# Shaping a minibinder for a universal stress protein

A phenylalanine juts from a helix of the target, an oily ring among acidic neighbours. That target is a universal stress protein family member from Oryzihumus, and the design to be fitted to it is a 64-residue minibinder.

Target sequence: MTTSHTPTAPSLPVLAGVVSREDPVAVARVAAQEAARRGCGLRFLQVVPPGTTPEERAEADELTFDAALRALHGRSRVSFTFETVAGDPASVLVDRSGAASLLVVGADVPHGGPAVARWCREHAACEVLTVGGEPIP

Starting binder: MDEEILEEFEEVYEEYSKEFGDDIKEMLLKPKLSLSGERPFARIKFKNGEIIDVYLFPKDYLEQ

Folding the sequences together gives this model.
């Protein structure tokens, strides 16, 4: 029975942190690749602002869900969950990192906005991988 | 259809109840919202006020 030893390295899941209104595609793709490489589960966690209307929430959920399914295409062995939480993304992601082996988040924007990735790198309980912070030729 | 979603809800209910136990205040099945997506979710409310919404997927969803 392999499920009781999934994975044989008792790695916690990869946590894919998707912040509301950011493009989830790259985060989802990298997180799915890492979960597959590590042989562990994948937790998608979308953080939406407090006060998000049901309609706005549903739109955000569909974008992230579509990105997640596309990232998992051809990777049926990767076990996953998709969660949405209302709150402050930096706080939520750091809190959840204690139950993860890797936290994947989008890179901070250059001029303003919350420094979510930097906060995670400074405070998360696990390794943090940022996506999209490198120049793309 | 509805049966598959209820089965997934029960699995989420069992899994999250085992993981979080007494910290959970309530867990509700939220069916399709009228104008949003057509995807149901389990809403888990915790005693400390936190809320997690978990999408419900039929088992064969990724095999397409």
């Amino acid at each position: 029975m392999t499920t009781s030893h999934t994975p044989t390295a008792p790695s916690l899941p990869v946590l894919a942190g998707v912040v509301s209104r950011e493009d989830p595609v790259a985060v989802a793709r990298v997180a799915a690749q890492e979960a597959a490489r590590r042989g562990c589960g994948l937790r998608f966690l979308q953080v939406v602002p407090p006060g998000t209307t049901p309609e706005e929430r549903a739109e955000a959920d569909e974008l992230t869900f579509d990105a997640a399914l596309r990232a998992l295409h051809g990777r049926s062995r990767v076990s996953f969950t998709f969660e949405t939480v209302a709150g402050d993304p930096a706080s939520v992601l750091v809190d959840r990192s204690g139950a993860a082996s890797l936290l994947v988040v989008g890179a901070d924007v250059p001029h303003g906005g919350p420094a979510v990735a930097r906060w995670c790198r400074e405070h998360a309980a696990c390794e943090v991988l940022t996506v999209g912070g490198e120049p793309i030729p | 259809m509805d049966e598959e979603i209820l089965e997934e809800f029960e699995e989420v209910y069992e899994e999250y109840s085992k993981e979080f136990g007494d910290d959970i205040k309530e867990m509700l099945l939220k069916p399709k919202l009228s104008l949003s997506g057509e995807r149901p979710f389990a809403r888990i409310k915790f005693k400390n006020g936190e809320i997690i919404d978990v999408y419900l997927f039929p088992k064969d969803y990724l095999e397409q």

Every structure and outcome here comes from computation, and none from measurement. Each mutant is compared with its parent, the best design up to that point. The starting binder has no reliable placement on the target.

## 1. F57I

What happens when F57I trades a ring in a binder loop for a branched side chain? Predicted binding is weaker. Neither parent nor mutant docks convincingly, so no contacts can explain the loss. The starting design stays.

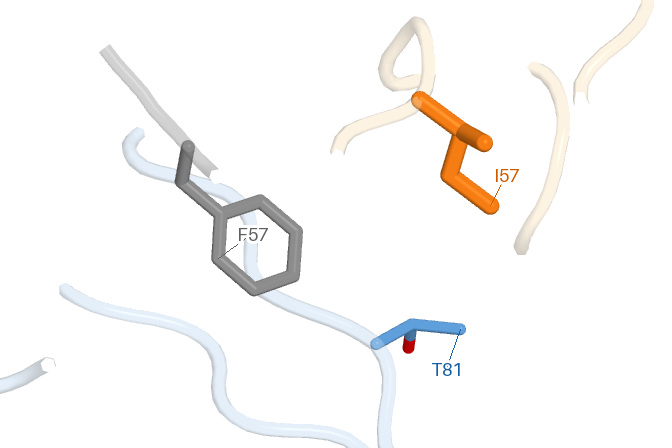
F57I near target Thr81, with the old binder laid onto the new pose, the old side chain gray, the new one orange and the target's residues blue. In every panel, a dashed line is a polar contact in that particular model; the text follows the consensus of the predictions, so the two can differ.

## 2. L33P, S34Y, L35P and Y55L

How does the binder fare with L33P and S34Y in its first strand, L35P in the following loop and Y55L in its third strand? The set brings a predicted gain and becomes the parent.

A definite pose now appears. Binder Tyr34 rests against Asp61 and Glu62 of the target helix, Pro35 against that helix's Glu59 and Glu62, and Pro33 grazes its Ala58. Binder Leu55 meets target Phe65 and Phe82 and forms a backbone-to-backbone hydrogen bond with the latter, as paired strands do. Leucine plausibly suits those nonpolar rings, but none of the four mutations can be credited alone.

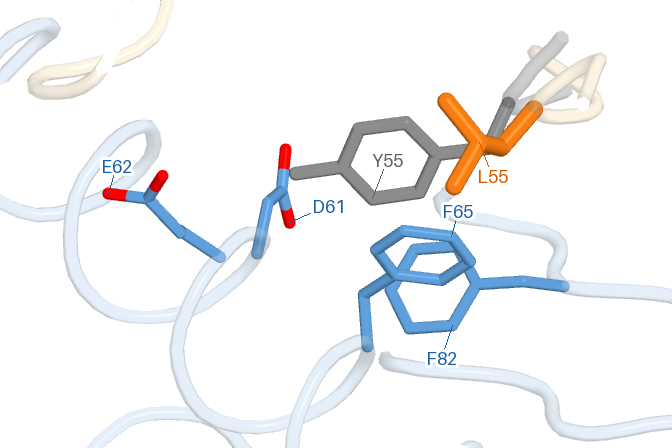
Y55L with target Asp61, Glu62, Phe65 and Phe82.

## 3. Y16I

What does Y16I do in the binder's first helix? It causes a large predicted loss. The parent's Tyr16 lies against target Glu83 and hydrogen-bonds to it, whereas the mutant has no dependable pose. Isoleucine lacks both the hydroxyl and the flat ring, which probably matters beside this glutamate.

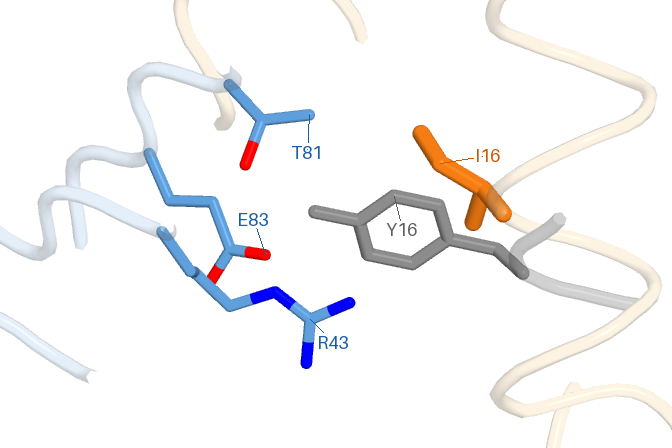
Y16I laid onto the parent's pose, with target Arg43, Thr81 and Glu83.

## 4. F20A

Further along that helix, how does trimming a ring with F20A turn out? Predicted binding weakens, and the placement becomes uncertain. Binder Phe20 only brushes target Arg96, too little to explain the result. The ring may instead support the binder's own fold.

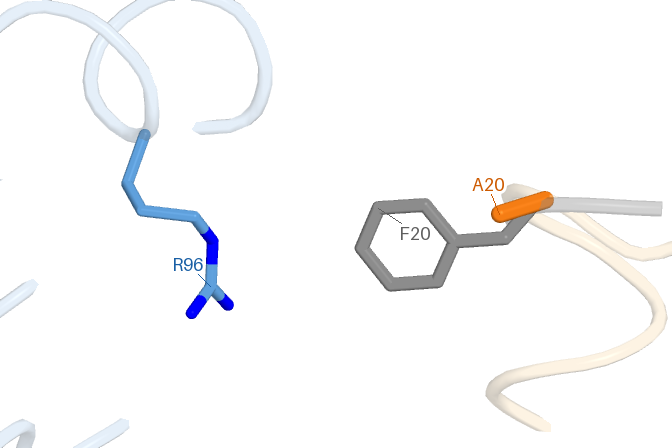
F20A laid onto the parent's pose, near target Arg96.

## 5. Y16K

What if Y16K puts a positive charge in the first helix? The answer is a predicted loss. Lysine could in principle pair with target Glu83, but the mutant finds no trustworthy pose. Since isoleucine also loses here, tyrosine's combination of packing and hydrogen bonding seems more useful than charge or hydrophobicity alone.

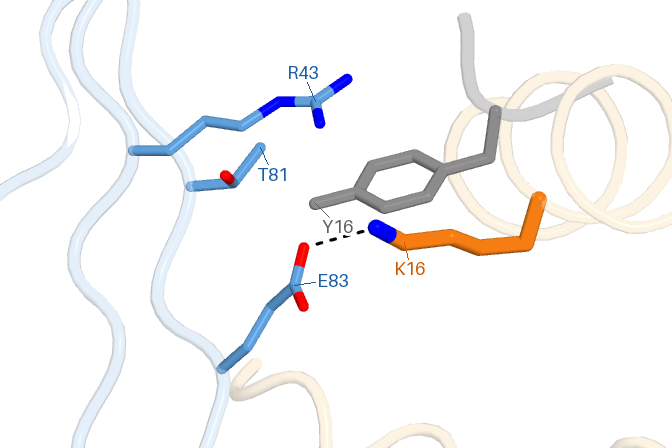
Y16K with target Arg43, Thr81 and Glu83.

## 6. Q64M

At the binder's last residue, what comes of Q64M? Predicted binding is about the same, and the parent stays. Both residues hydrogen-bond to target His73 through the backbone, which likely makes the side chain unimportant. A salt bridge from binder Lys32 to target Asp61 disappears without evident cost.

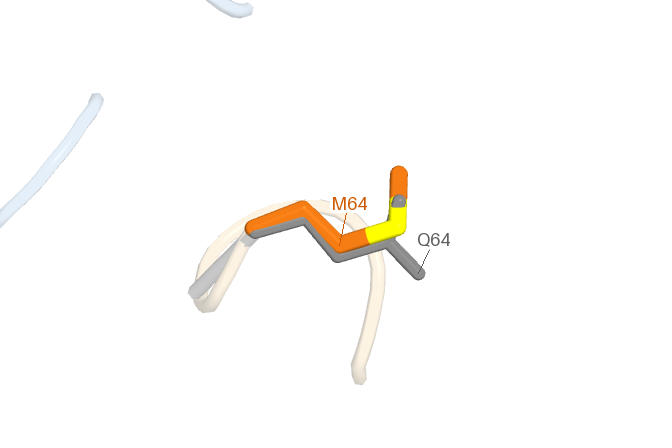
Q64M, with no target residue near enough to draw.

## 7. K18Y

How does adding a ring to the first helix with K18Y affect the design? The prediction hardly moves, so the mutation is not kept. Binder Lys18 has no consistent partner on the target, and Tyr18 merely skims target Thr8. Elsewhere, binder Ser36 loses its backbone hydrogen bond to target Glu62.

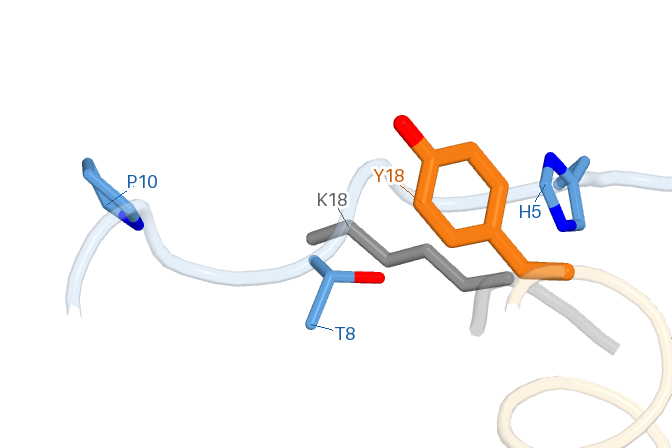
K18Y with target His5, Thr8 and Pro10.

## 8. R39Y and Y61V

What follows from R39Y in the second strand together with Y61V in the closing loop? Predicted binding is far weaker, with no credible docking.

In the parent, Arg39 forms a salt bridge with target Glu62 and leans on target Phe65, while binder Tyr61 covers target Phe65 and Leu69. One mutation removes a charge and the other shrinks a packing surface. Either or both could be responsible.

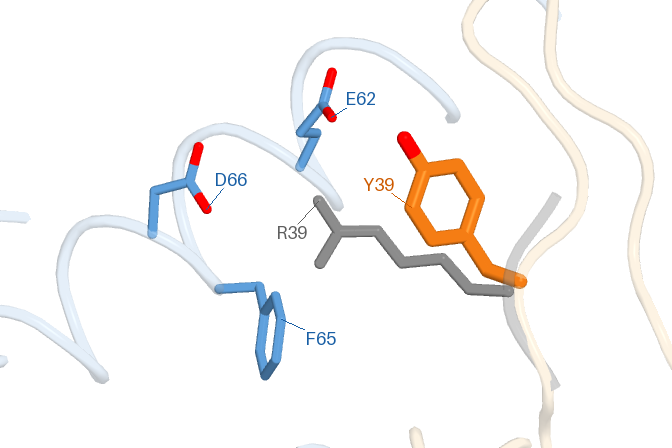
R39Y laid onto the parent's pose, with target Glu62, Phe65 and Asp66.

## 9. S36Y and V54R

Where do two larger side chains lead, S36Y in a loop and V54R in the third strand? They leave predicted binding roughly level, and the parent is retained.

Binder Ser36 hydrogen-bonds to target Glu62 through both backbone and side chain, while Tyr36 settles on target Ala58 instead. Binder Val54 lightly touches target Phe82 and Glu83; Arg54 packs against target Thr81 and Glu83 but approaches the like-charged target Arg43. The pose shifts, bringing binder Pro58 onto target Phe65 and Phe80 and breaking the salt bridge from binder Glu19 to target Arg43. Such changes may cancel out.

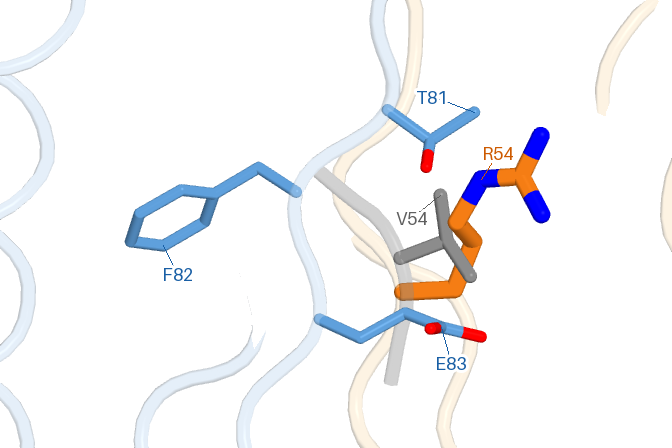
V54R with target Thr81, Phe82 and Glu83.

## 10. L62D

What is the effect of L62D, which adds an acid to the closing loop? There is little predicted change, and the parent stands. Binder Leu62 lies against target Leu72, whereas Asp62 lies against target Ser76. Binder Tyr61 picks up target Phe80, while binder Tyr34 and Pro35 give up some packing on the helix. Having both polar and nonpolar neighbours may make position 62 tolerant.

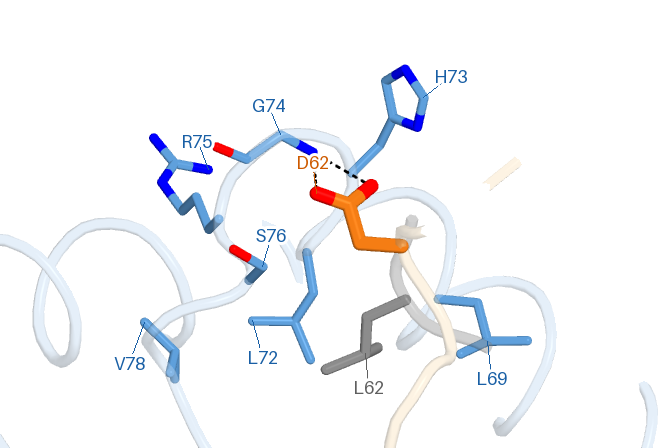
L62D with nearby target residues, including Leu69, Leu72, Ser76 and Val78.

## 11. Y13K and F57I

What happens when Y13K in the first helix accompanies the loop mutation F57I? Predicted binding is stronger, and both are carried forward.

Binder position 13 has no lasting target contact before or after, and Ile57 sits on target Phe65 and Phe80 just as Phe57 does. Binder Tyr34 gains a hydrogen bond to target Asp61 as binder Lys32 loses its salt bridge there, and binder Pro35 leaves target Glu59. These contacts do not clearly explain the gain. F57I alone is a predicted loss in the starting design, so either the changed background or Y13K could make the difference.

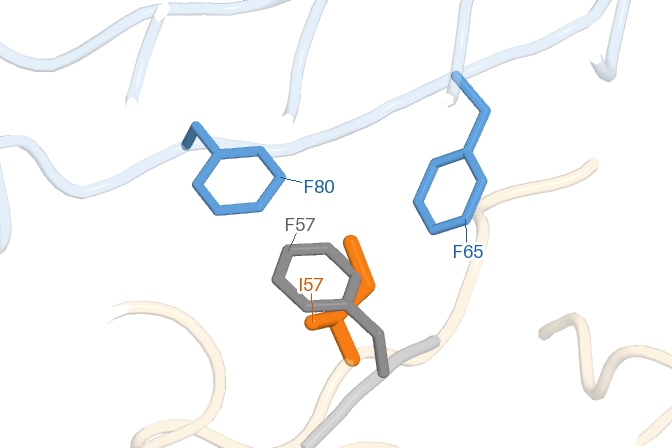
F57I with target Phe65 and Phe80.

## 12. R39Q

How does the second strand respond to R39Q, polar but uncharged? The predicted loss is large, and the mutant cannot be placed reliably. Binder Arg39 offers a salt bridge to target Glu62 and packing against target Phe65. This single mutation suggests that arginine's charge, its reach or both matter in this parent.

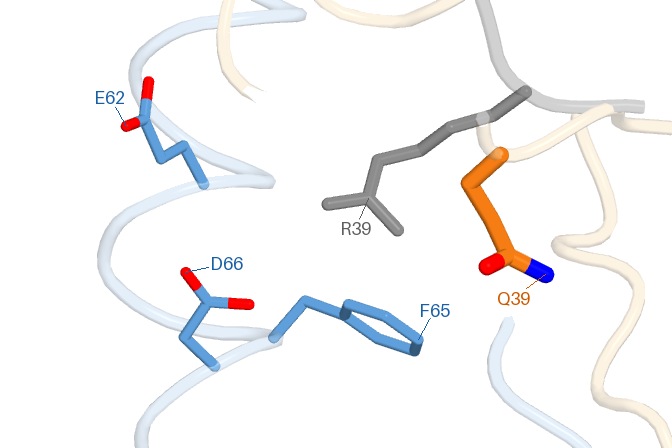
R39Q with target Glu62, Phe65 and Asp66.

## 13. Y34F

What does removing one hydroxyl from the first strand with Y34F do? It yields a predicted gain, making this mutant the parent.

Binder Tyr34 contacts target Ala58, Asp61 and Glu62 and hydrogen-bonds to Asp61. Phe34 gives up that bond and the packing on Ala58, keeps both acids as neighbours and reaches target Phe65. Binder Pro35 regains target Glu59, while binder Arg39 eases away from Phe65. Ring-to-ring packing may be worth more here than a hydrogen bond that water could also supply.

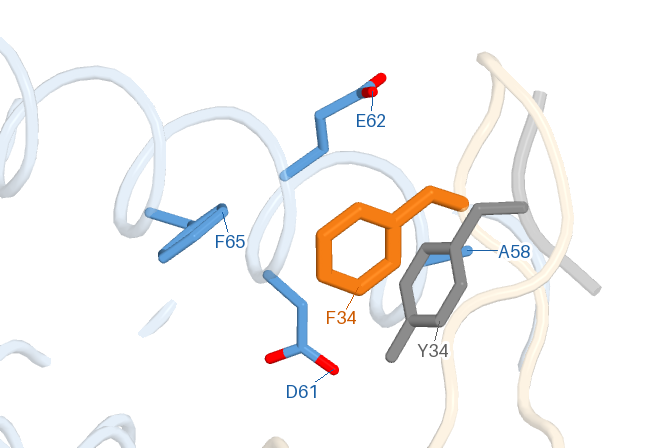
Y34F with target Ala58, Asp61, Glu62 and Phe65.

## 14. S36K

What if S36K places a positive charge in the loop after the first strand? Predicted binding falls sharply. Lys36 rests on target Glu62 without serine's hydrogen bonds and forms no salt bridge with it. Contacts gained elsewhere, including a salt bridge from binder Lys32 to target Asp61, do not compensate.

Serine's close polar fit probably suits this pose. Its hydrogen bonds are not always required, however: S36Y loses them at no net cost when V54R is present and the pose shifts.

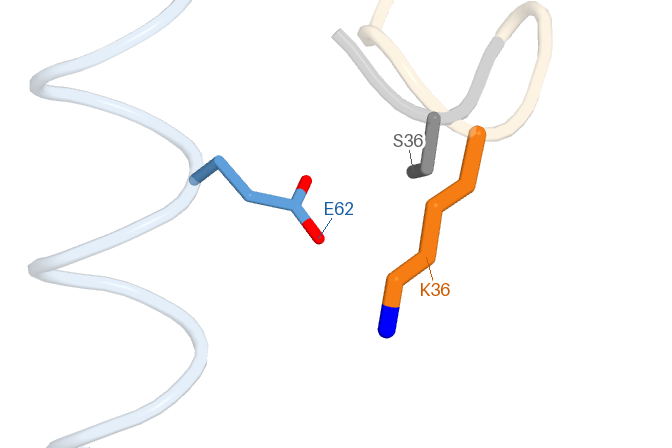
S36K beside target Glu62.

## 15. S36Y, R39H, D53E and E63K

How do the loop mutations S36Y and E63K combine with the strand mutations R39H and D53E? Together they make predicted binding much weaker and leave the pose unresolved.

The parent's Ser36 bonds to target Glu62, and its Asp53 makes a salt bridge with target Arg57 and a backbone-to-backbone hydrogen bond with target Thr84. Its Arg39 now only grazes target Glu62 and Phe65, as its Glu63 does target Ser76. Disturbed polar contacts are a plausible cause, but no mutation is isolated.

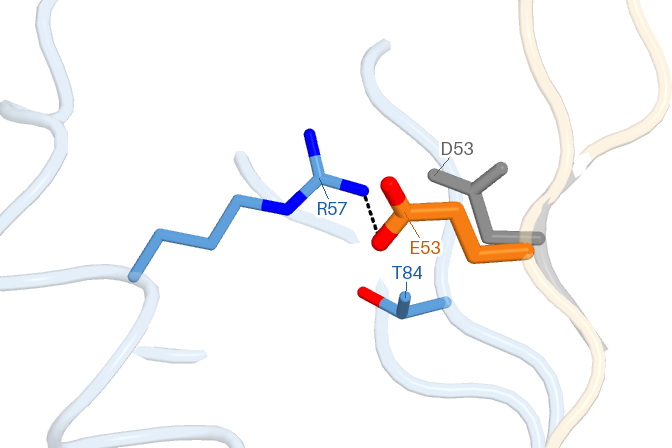
D53E with target Arg57 and Thr84.

## 16. E19A, S36D, I51L and I52D

What results from E19A in the first helix, S36D in the loop, and I51L and I52D in the third strand? A large predicted loss follows, with no settled placement.

Alanine cannot keep binder Glu19's salt bridge to target Arg43. In the parent's pose, the new aspartates would face target Glu62 and Glu83, the partners of binder Ser36 and Ile52, so repulsion may contribute. Binder Ile51 has only a glancing contact with target Val85. The share of each mutation is unknown.

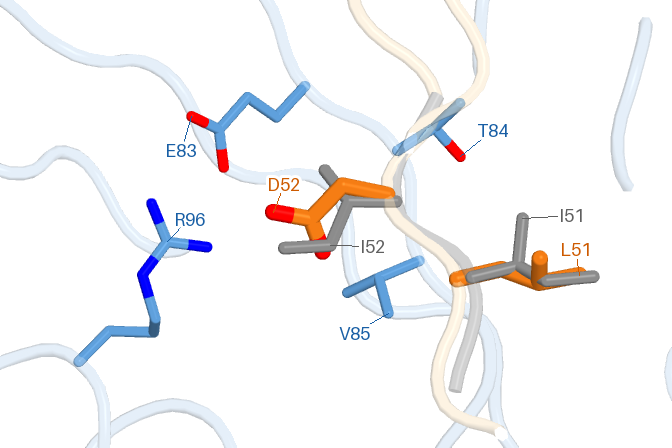
I52D and I51L laid onto the parent's pose, with target Glu83, Thr84, Val85 and Arg96.

## 17. F34R and I57L

How does F34R in the first strand fare alongside the loop mutation I57L? Predicted binding is far weaker. Binder Phe34 lies across target Asp61, Glu62 and Phe65, but Arg34 holds no stable contact despite the acids on that helix. Binder Leu57 keeps isoleucine's partners, target Phe65 and Phe80. The missing ring is therefore the likelier cause, though the pairing prevents a firm verdict.

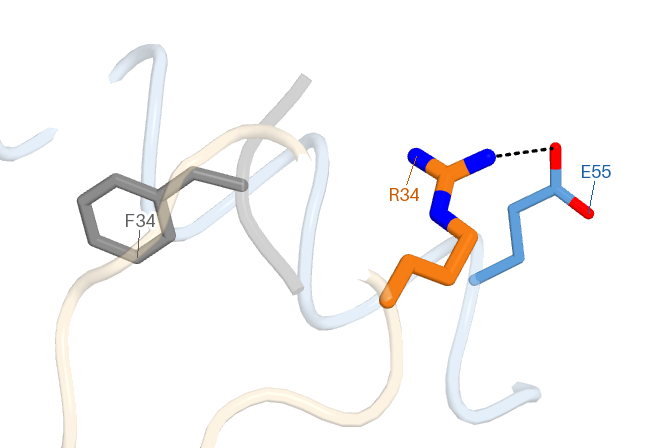
F34R near target Glu55, with the old binder laid onto the new pose.

## 18. L55M

What does a longer, unbranched side chain do in the third strand, as in L55M? It gives a predicted gain and is kept. Like leucine, binder Met55 packs against target Phe65 and Phe82 and shares a backbone hydrogen bond with Phe82. The new contact is between binder Phe41 and target Phe82. Methionine's flexibility may let these rings nest more closely.

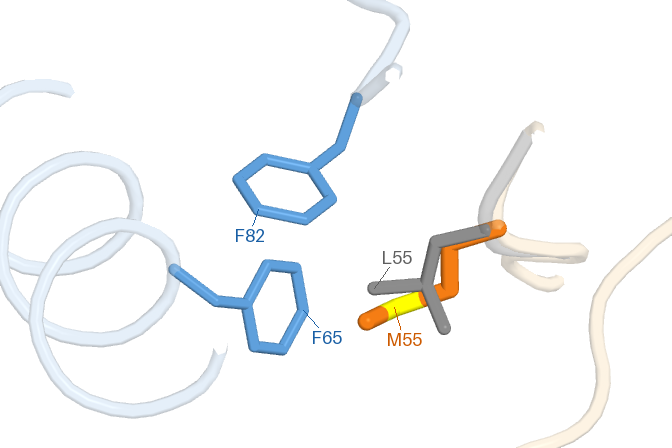
L55M with target Phe65 and Phe82.

## The resulting design

The L55M mutant is the best design overall, with far stronger predicted binding than the start and a confidently modelled interface. Relative to the start, it carries Y13K, L33P, S34F, L35P, Y55M and F57I.

Final binder: MDEEILEEFEEVKEEYSKEFGDDIKEMLLKPKPFPSGERPFARIKFKNGEIIDVMLIPKDYLEQ

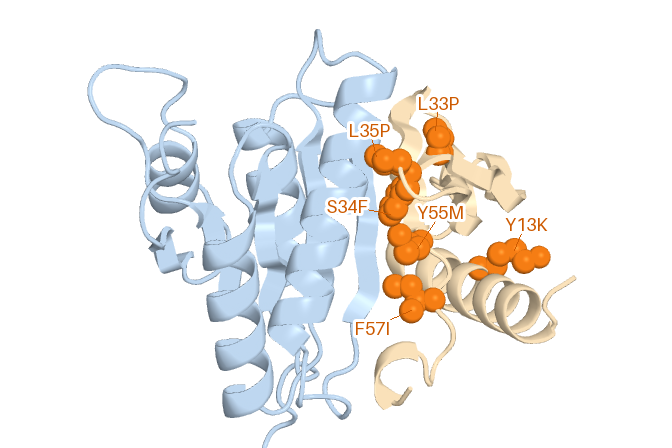
The final complex, with the target pale blue, the binder pale orange and side chains that differ from the start as orange spheres.

## What this target wants from a binder

The predictions favor nonpolar cover for target Phe65, Phe80 and Phe82. The binder supplies it with a plain aromatic ring at 34, a flexible methionine at 55 and a hydrophobic residue at 57, joined by Phe41 and Tyr61. Its Pro35 fits against the target helix, while the backbones of its Asp53 and Met55 pair with target Thr84 and Phe82.

Around that core, the predictions favor binder Tyr16 against target Glu83, a small hydrogen-bonding serine at 36 against target Glu62, and keeping binder Arg39, although its final contacts are faint. Binder acids at 19 and 53 meet target Arg43 and Arg57. Binder positions 18, 62 and 64 tolerate the substitutions tried.

The single mutations to avoid in the binder are isoleucine or lysine at 16, alanine at 20, lysine at 36 and glutamine at 39. Arginine at 34 and aspartate at 36 or 52 are also suspect, though tested only in combinations. Even beside this target's acidic residues, the predictions favor well-fitted packing and hydrogen bonds over simply adding positive charge.